# Editing a minibinder against a Crenothrix polyspora DUF6883 protein

The target is a DUF6883 domain-containing protein from Crenothrix polyspora.

Target sequence: MKLPNADKAVIPPEKLRDYLLSSSHPVGKFKAEYFRTLGYTRDNWTRLDMDLRITLDNDARTKEQTQYGQKFEVSGHITTPSGRTVMLVTAWILLRDETFHGLLPPIQEIKMDIKLFDTVVLKTDVPKAALRAGDMGAVVELYEPGGLEVEFVTGSGETQALVTLTVADVRLISPSDMLAVRSLSAA

Starting binder: MALSREERRERRFRRFLRQQEEALDRELAESSASSSRAHPMDAYGPDPEHSKEGLYRAAFEEQERRR

Modelled complex:
Amino acid sequence: MKLPNADKAVIPPEKLRDYLLSSSHPVGKFKAEYFRTLGYTRDNWTRLDMDLRITLDNDARTKEQTQYGQKFEVSGHITTPSGRTVMLVTAWILLRDETFHGLLPPIQEIKMDIKLFDTVVLKTDVPKAALRAGDMGAVVELYEPGGLEVEFVTGSGETQALVTLTVADVRLISPSDMLAVRSLSAA
Amino acid sequence: MALSREERRERRFRRFLRQQEEALDRELAESSASSSRAHPMDAYGPDPEHSKEGLYRAAFEEQERRR
């Protein structure tokens, strides 16, 4: 299967110049170092654009579907400016169609309703972590099937606990919830 | 539960990686980009050092050294 509408793909110049080829981007600079060894710089960014687009004739591998859309990878051989033939992998997302205001429910293959960075409320005590039912946390990782990593923080924003839970252990916070605080200190 | 030092570091790396991926996804979703075509997120090599995980691990390790 080819990338959806691959013939109409546009790589934003800023994705190339300010991320993949940027020596100052906090994460991108490590990618820019790799691409520099292949002969790509911000000065010849149009060459990288052309070389990546040539690979889009290859089949795309379907990757995970996320709350934002369906991910794909495309692998292809290119002849780089340094004269090397290498395989590059590009990652792509097909965004969900947001035809309604607000979040559309995803087409669920009975996936979890809980997503990364959701605020959840404990349904059960976790005594080993000094947590009680009703405590709030943020989902920081998802594990299949039905596993969650949840971070609970103190009032100062410091991590109090980082706990592996299941979807049965939590519920999503509700707009009608009244927020309350619980002190960890003994009375 | 006491996680080993290595287990805690690996969990921090996995959190870092997801945060980077989420930031890229969120930026595109908030930019009103078209849903009729795929949008580029990232590019990397196939070898372990220059793979997605390898490049993000290099960024993570630099961040950890600054802590």

All structures here are computed, and so is every verdict on whether an edit helps, hurts or leaves binding alone.

The 67-residue binder has two helices with a strand between them. The first helix lies across target Tyr68, Phe117 and Val140. The strand pairs with the target backbone at Val89, Ala91 and Ile93, and the second helix covers target Val27, Phe30 and Lys31. Each design edits the parent, meaning the best binder so far, and is compared with it.

## Glu21→Pro

Binder Glu21, in the first helix, only grazes target Lys71. Computed binding drops sharply with proline, and the edit is discarded. No reliable pose emerges, probably because proline lacks the amide hydrogen a helix needs.

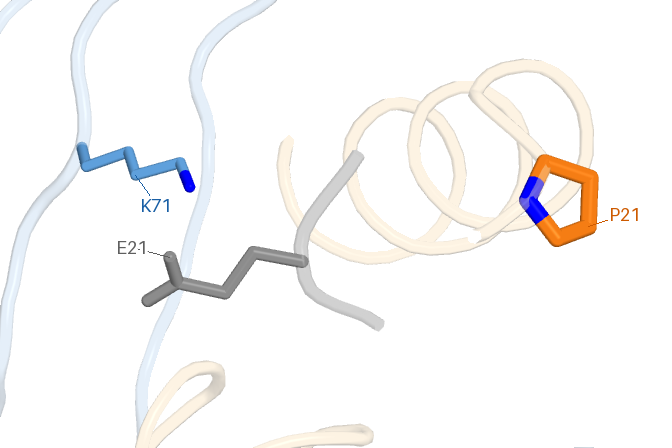
Glu21→Pro laid onto the parent's pose near target Lys71, with the old side chain gray, the new one orange and target residues blue. Here and below, any dashes link polar atoms that lie close in one sampled model; only those that persist from model to model count as bonds in the text.

## Leu24→Glu + Ala38→Ile

Binder Leu24 brushes target Lys15 and Tyr19, while Ala38 rests on target Leu3 and Trp92. The modelled interaction gets weaker, so the parent stays. Glu24 hydrogen-bonds to target Tyr19, and Ile38 also reaches target Asn5, Ala9 and Leu94. These added contacts don't explain the loss.

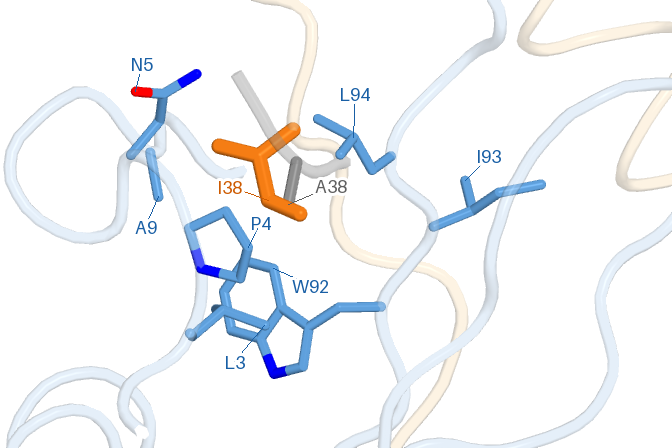
Ala38→Ile among target Leu3, Asn5, Ala9, Trp92 and Leu94.

## Arg14→Tyr + His39→Tyr + Leu55→Tyr

Binder Arg14 has no steady partner, His39 pairs with the backbone of target Ile93 and touches target Leu95, and Leu55 lies against target Lys31. Predicted binding is much weaker, and the set is dropped. Without a dependable pose, no single tyrosine can be blamed.

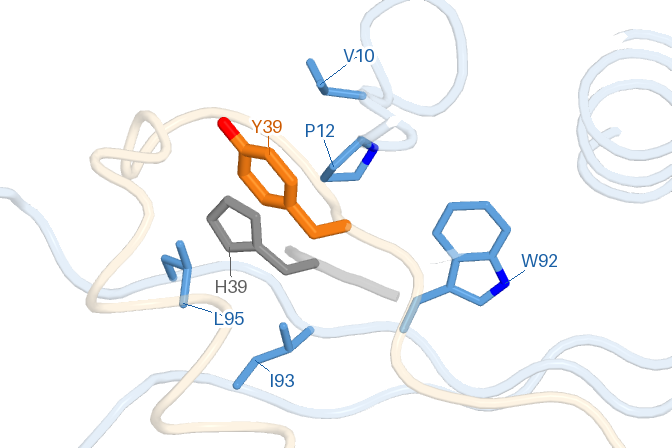
His39→Tyr near target Val10, Pro12, Ile93 and Leu95.

## Pro40→Leu

Binder Pro40 sits in the strand against target Ile11, Pro12 and Trp92. Computed binding goes up, making this the new parent. Leu40 nestles among target Ile11, Lys15, Thr90 and Trp92 and gains a backbone hydrogen bond with target Val10. Replacing proline frees an amide hydrogen, so the likely benefit combines strand pairing with hydrophobic packing.

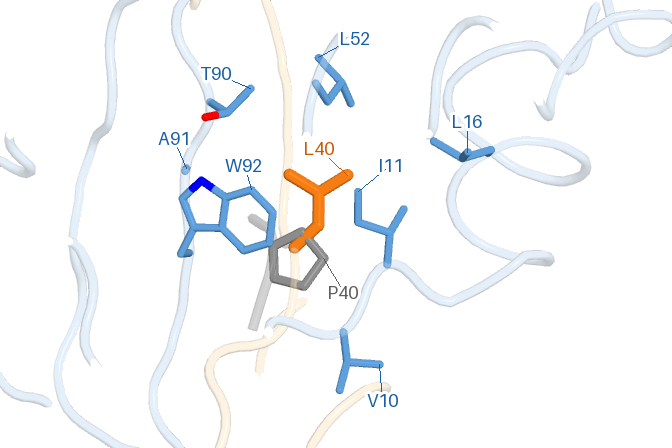
Pro40→Leu beside target Val10, Ile11, Thr90 and Trp92.

## Ser36→Gly

Binder Ser36 makes a backbone hydrogen bond to target Asn5. Predicted binding is essentially unchanged, and the parent stays. Gly36 only skims target Asn5 and Leu94, suggesting that the lost bond matters little.

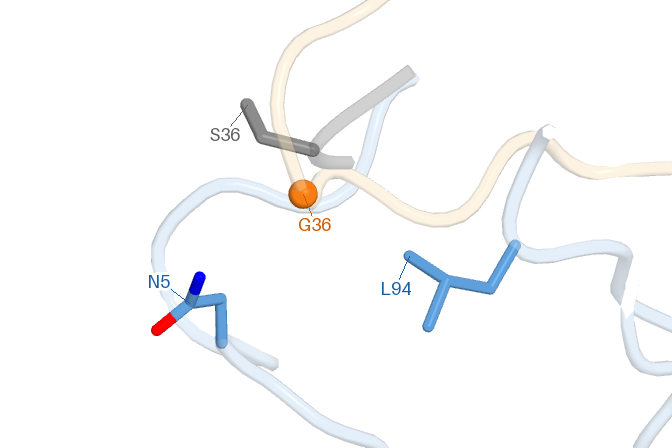
Ser36→Gly near target Asn5 and Leu94.

## Ser35→Pro + Met41→Asn

Binder Ser35 touches target Asp97. Met41 contacts target Lys71, Ala91, Trp92 and Ile93, and its backbone bonds to target Lys15 and Ala91. The pair is predicted to weaken binding greatly and is not kept. The model finds no convincing placement, leaving the cause open.

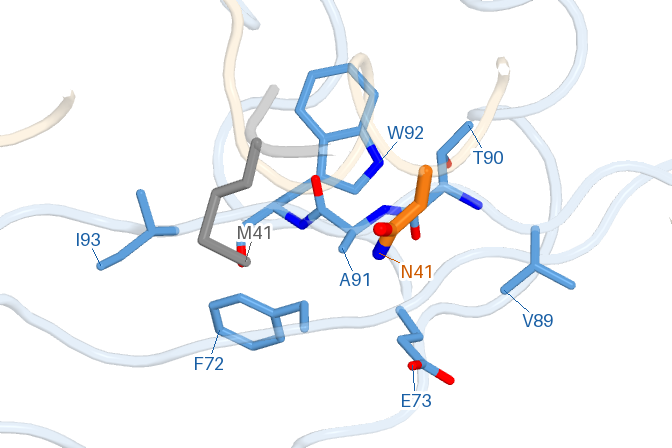
Met41→Asn laid onto the parent's pose near target Ala91, Trp92 and Ile93.

## Leu55→Trp

Binder Leu55, in the second helix, leans on target Lys31. Computed binding falls steeply, so leucine stays. Trp55 spreads over target Phe30, Lys31 and Tyr34, while binder Ala43 loses target Phe35. The large ring may push the neighbouring strand out of position, which would also fit the earlier design containing Tyr55.

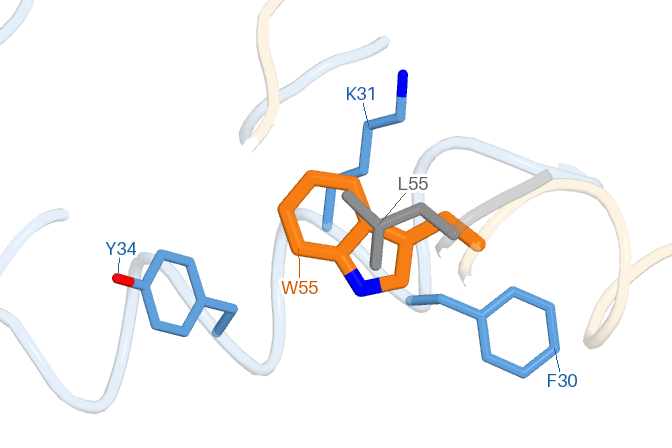
Leu55→Trp against target Phe30, Lys31 and Tyr34.

## His39→Val + Met41→Asn

In this parent, binder His39 touches target Val10 and pairs with target Ile93, while Met41 covers target Lys71 and Ala91 through Ile93. The modelled interaction gets stronger, and both edits are carried forward.

Val39 adds contact with target Pro12. Asn41 gives up methionine's packing, but both positions keep their backbone bonds. Elsewhere, binder Arg15 gains a salt bridge with target Glu151. Valine's preference for strands may help, though neither edit is tested alone.

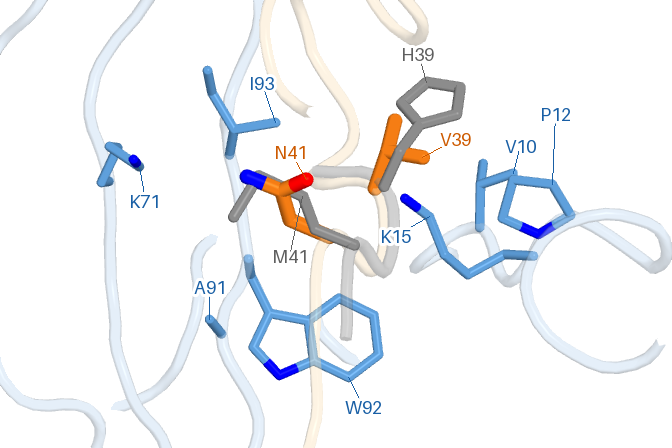
His39→Val + Met41→Asn with target Val10, Pro12, Lys15, Ala91 and Ile93.

## Ser35→Pro + Ser36→Gly + Tyr56→Phe

Binder Ser35 touches target Asp97, and Ser36 bonds to target Asn5. Tyr56 lies on target Val27 and Lys31, hydrogen-bonding to target Tyr19 and Lys31. Predicted binding is stronger, and this becomes the parent.

Gly36 now pairs with the backbone of target Leu95, Pro35 makes only light contacts, and Phe56 keeps the packing without the hydroxyl's bonds. Proline followed by flexible glycine may help the chain turn into the strand, but credit cannot be divided. Since Gly36 alone was neutral and Pro35 appeared in a much weaker design, context seems to matter.

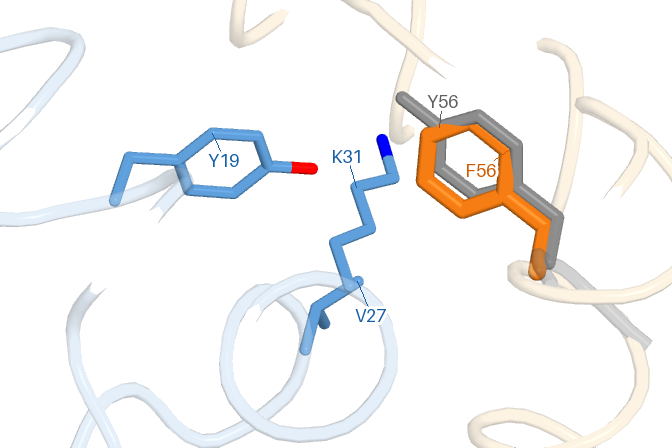
Tyr56→Phe beside target Tyr19, Val27 and Lys31.

## Arg18→His

Binder Arg18 rests on target Phe117. Computed binding holds about level, and the edit is not adopted. His18 has no lasting target contact, so the arginine's packing looks dispensable.

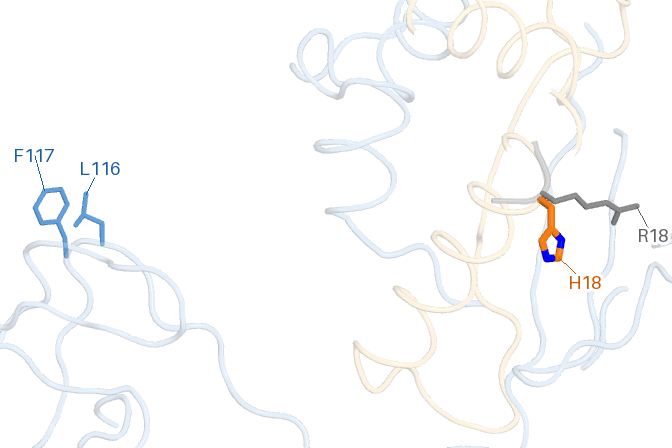
Arg18→His near target Leu116 and Phe117.

## Gln19→Glu + Leu24→Met + Phe56→His

Binder Gln19 touches target Phe117, Leu24 meets target Tyr19, and Phe56 covers target Val27 and Lys31. The modelled interaction is about as strong as before, so the parent remains. Glu19 loses its contact, Met24 keeps target Tyr19, and His56 trades packing for a hydrogen bond to target Lys31. The effects may be small or may cancel.

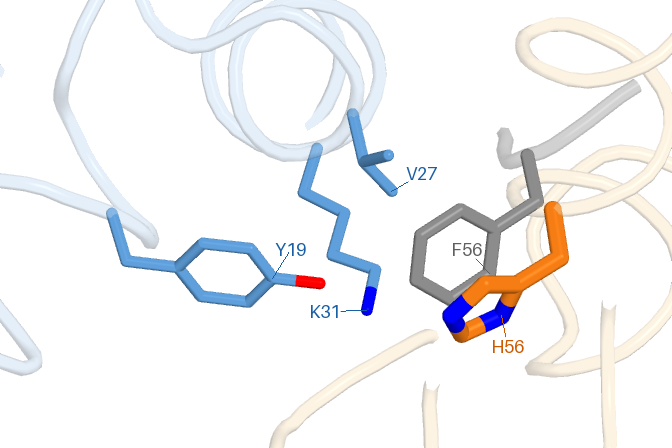
Phe56→His beside target Tyr19, Val27 and Lys31.

## Arg14→Val + Leu24→Glu + Asn41→Tyr

Binder Arg14 lacks a steady contact, Leu24 sits on target Tyr19, and Asn41 holds target Lys15 and Ala91 through its backbone. Computed binding goes down, and the set is rejected.

Val14 reaches target Phe117 and Tyr41 packs much as methionine did, but Glu24 leaves target Tyr19. Binder Glu22 and Arg26 also lose contacts with target Tyr68. Both designs containing Glu24 fare worse, hinting that a charge suits this spot poorly, although it is never isolated.

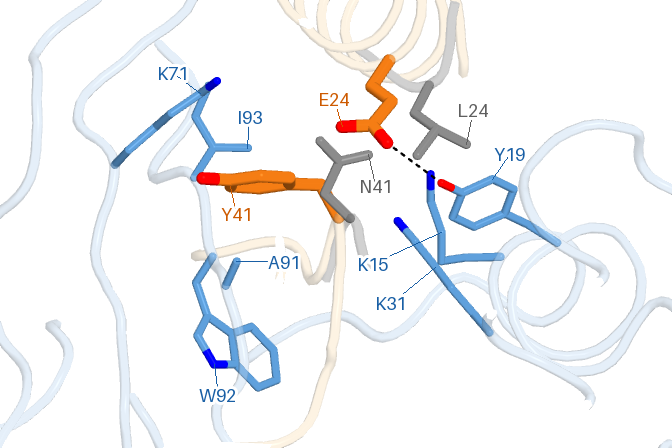
Leu24→Glu + Asn41→Tyr with target Lys15, Tyr19, Lys71 and Trp92.

## Arg11→Asp + Glu62→Gln

Binder Arg11 has no regular partner in this parent, while Glu62 forms a salt bridge with target Lys29 and touches target Phe30. Predicted binding hardly moves, and neither edit is kept. Asp11 is also unengaged. Gln62 keeps the packing and hydrogen-bonds to the lysine, so a neutral polar group may be enough.

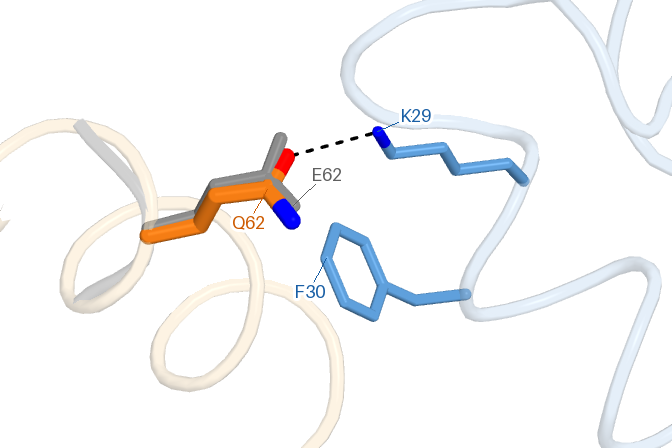
Glu62→Gln near target Lys29 and Phe30, with the parent laid onto the new pose.

## Ala58→Leu

Binder Ala58 sits against target Phe30. The edit is predicted to leave binding much the same, and alanine stays. Leu58 meets the same ring and finds no new partner, so the extra bulk apparently adds little.

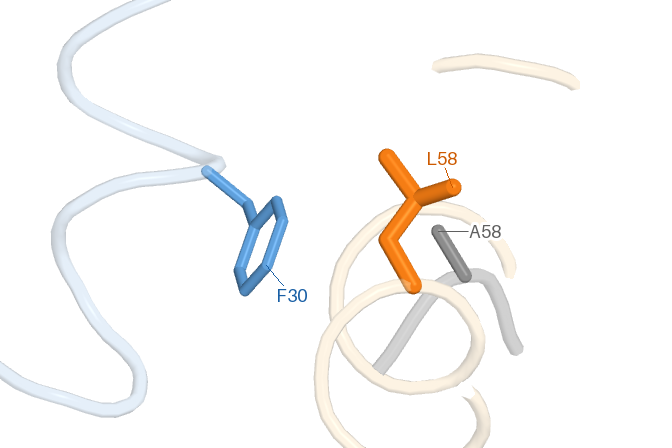
Ala58→Leu against target Phe30.

## Asp42→Ala + Ala43→Thr + Tyr44→Leu

Binder Asp42 forms a salt bridge with target Lys31, and Ala43 fits against target Phe35 and Thr90. Tyr44 hydrogen-bonds to target Glu73 and lies on target Val89. The modelled interaction gets far weaker, and the parent stands. No trustworthy pose results. Losing polar anchors or crowding the alanine's site could each be responsible.

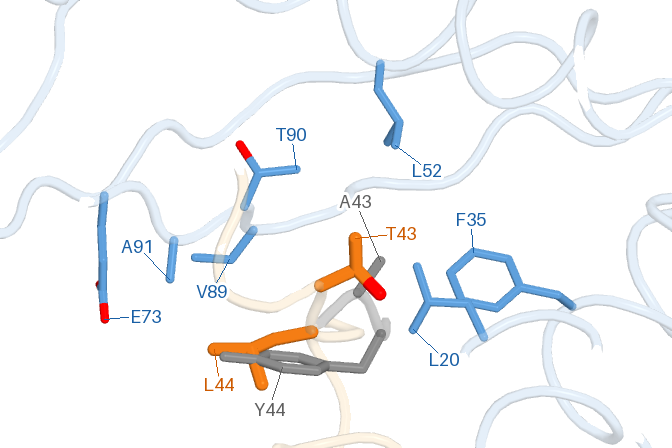
Ala43→Thr + Tyr44→Leu near target Phe35, Glu73, Val89 and Thr90.

## Arg14→Val

Binder Arg14 has no persistent target contact. Computed binding stays about even, so arginine is retained. Val14 just brushes target Glu141. This suggests the earlier loss with Val14 owed more to Glu24, Tyr41 or both.

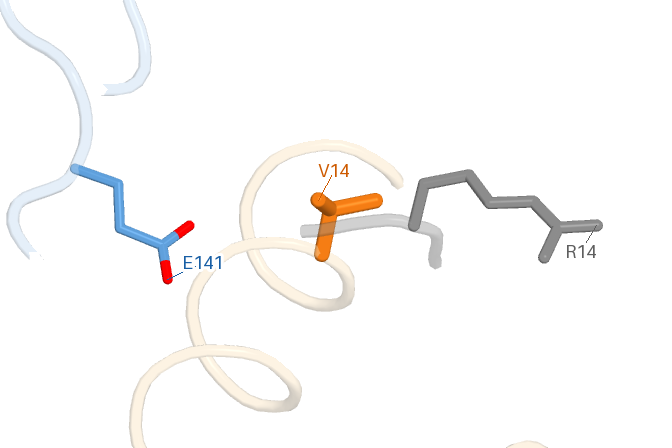
Arg14→Val near target Glu141.

## Gln20→Pro + Asn41→Asp

Binder Gln20 grazes target Val27, and Asn41 makes backbone bonds to target Lys15 and Ala91. Predicted binding is far weaker, and both edits are dropped. Asp41 keeps those bonds and adds a salt bridge with target Lys71. Pro20 has no steady contact, and binder Glu22 lets go of target Tyr68. A helix distorted by proline is the likelier cause, echoing Glu21→Pro, though the aspartate cannot be cleared.

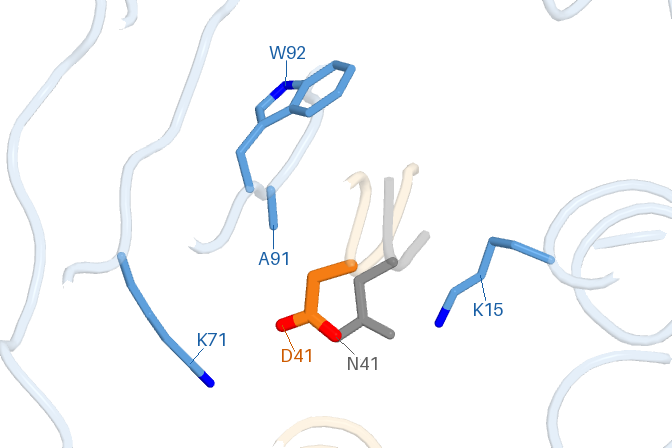
Asn41→Asp with target Lys15, Lys71, Ala91 and Trp92.

## What the target wants

The best design carries Ser35→Pro + Ser36→Gly + His39→Val + Pro40→Leu + Met41→Asn + Tyr56→Phe. Its predicted binding is far stronger than the starting binder's, and its interface is modelled with confidence.

Final binder: MALSREERRERRFRRFLRQQEEALDRELAESSASPGRAVLNDAYGPDPEHSKEGLFRAAFEEQERRR

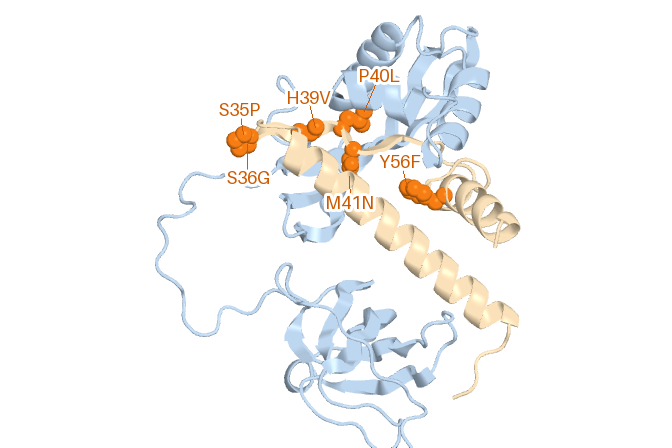
The whole final complex, with the target pale blue, the binder pale orange and side chains that differ from the start as orange spheres.

The predictions favor a binder strand that pairs with target Val10 on one side and target Val89, Ala91, Ile93 and Leu95 on the other. The clearest lesson is binder position 40, where leucine offers both a backbone amide and a hydrophobic side chain for target Ile11 and Trp92. Valine at 39, asparagine at 41 and Pro35 with Gly36 are favored only as parts of combinations. Binder Asp42, Ala43 and Tyr44 are best kept as a group, supplying an acid for target Lys31, a small side chain by target Phe35 and a hydroxyl for target Glu73.

On the helices, the predictions favor preserving the hold of binder Glu22 and Arg26 on target Tyr68, a nonpolar residue at 24 and leucine at 55. Binder positions 11, 14, 18, 58 and 62 accept the substitutions tried with little computed change. Avoid proline within the first helix, large aromatics at 55 and probably glutamate at 24. More contacts alone do not ensure stronger predicted binding.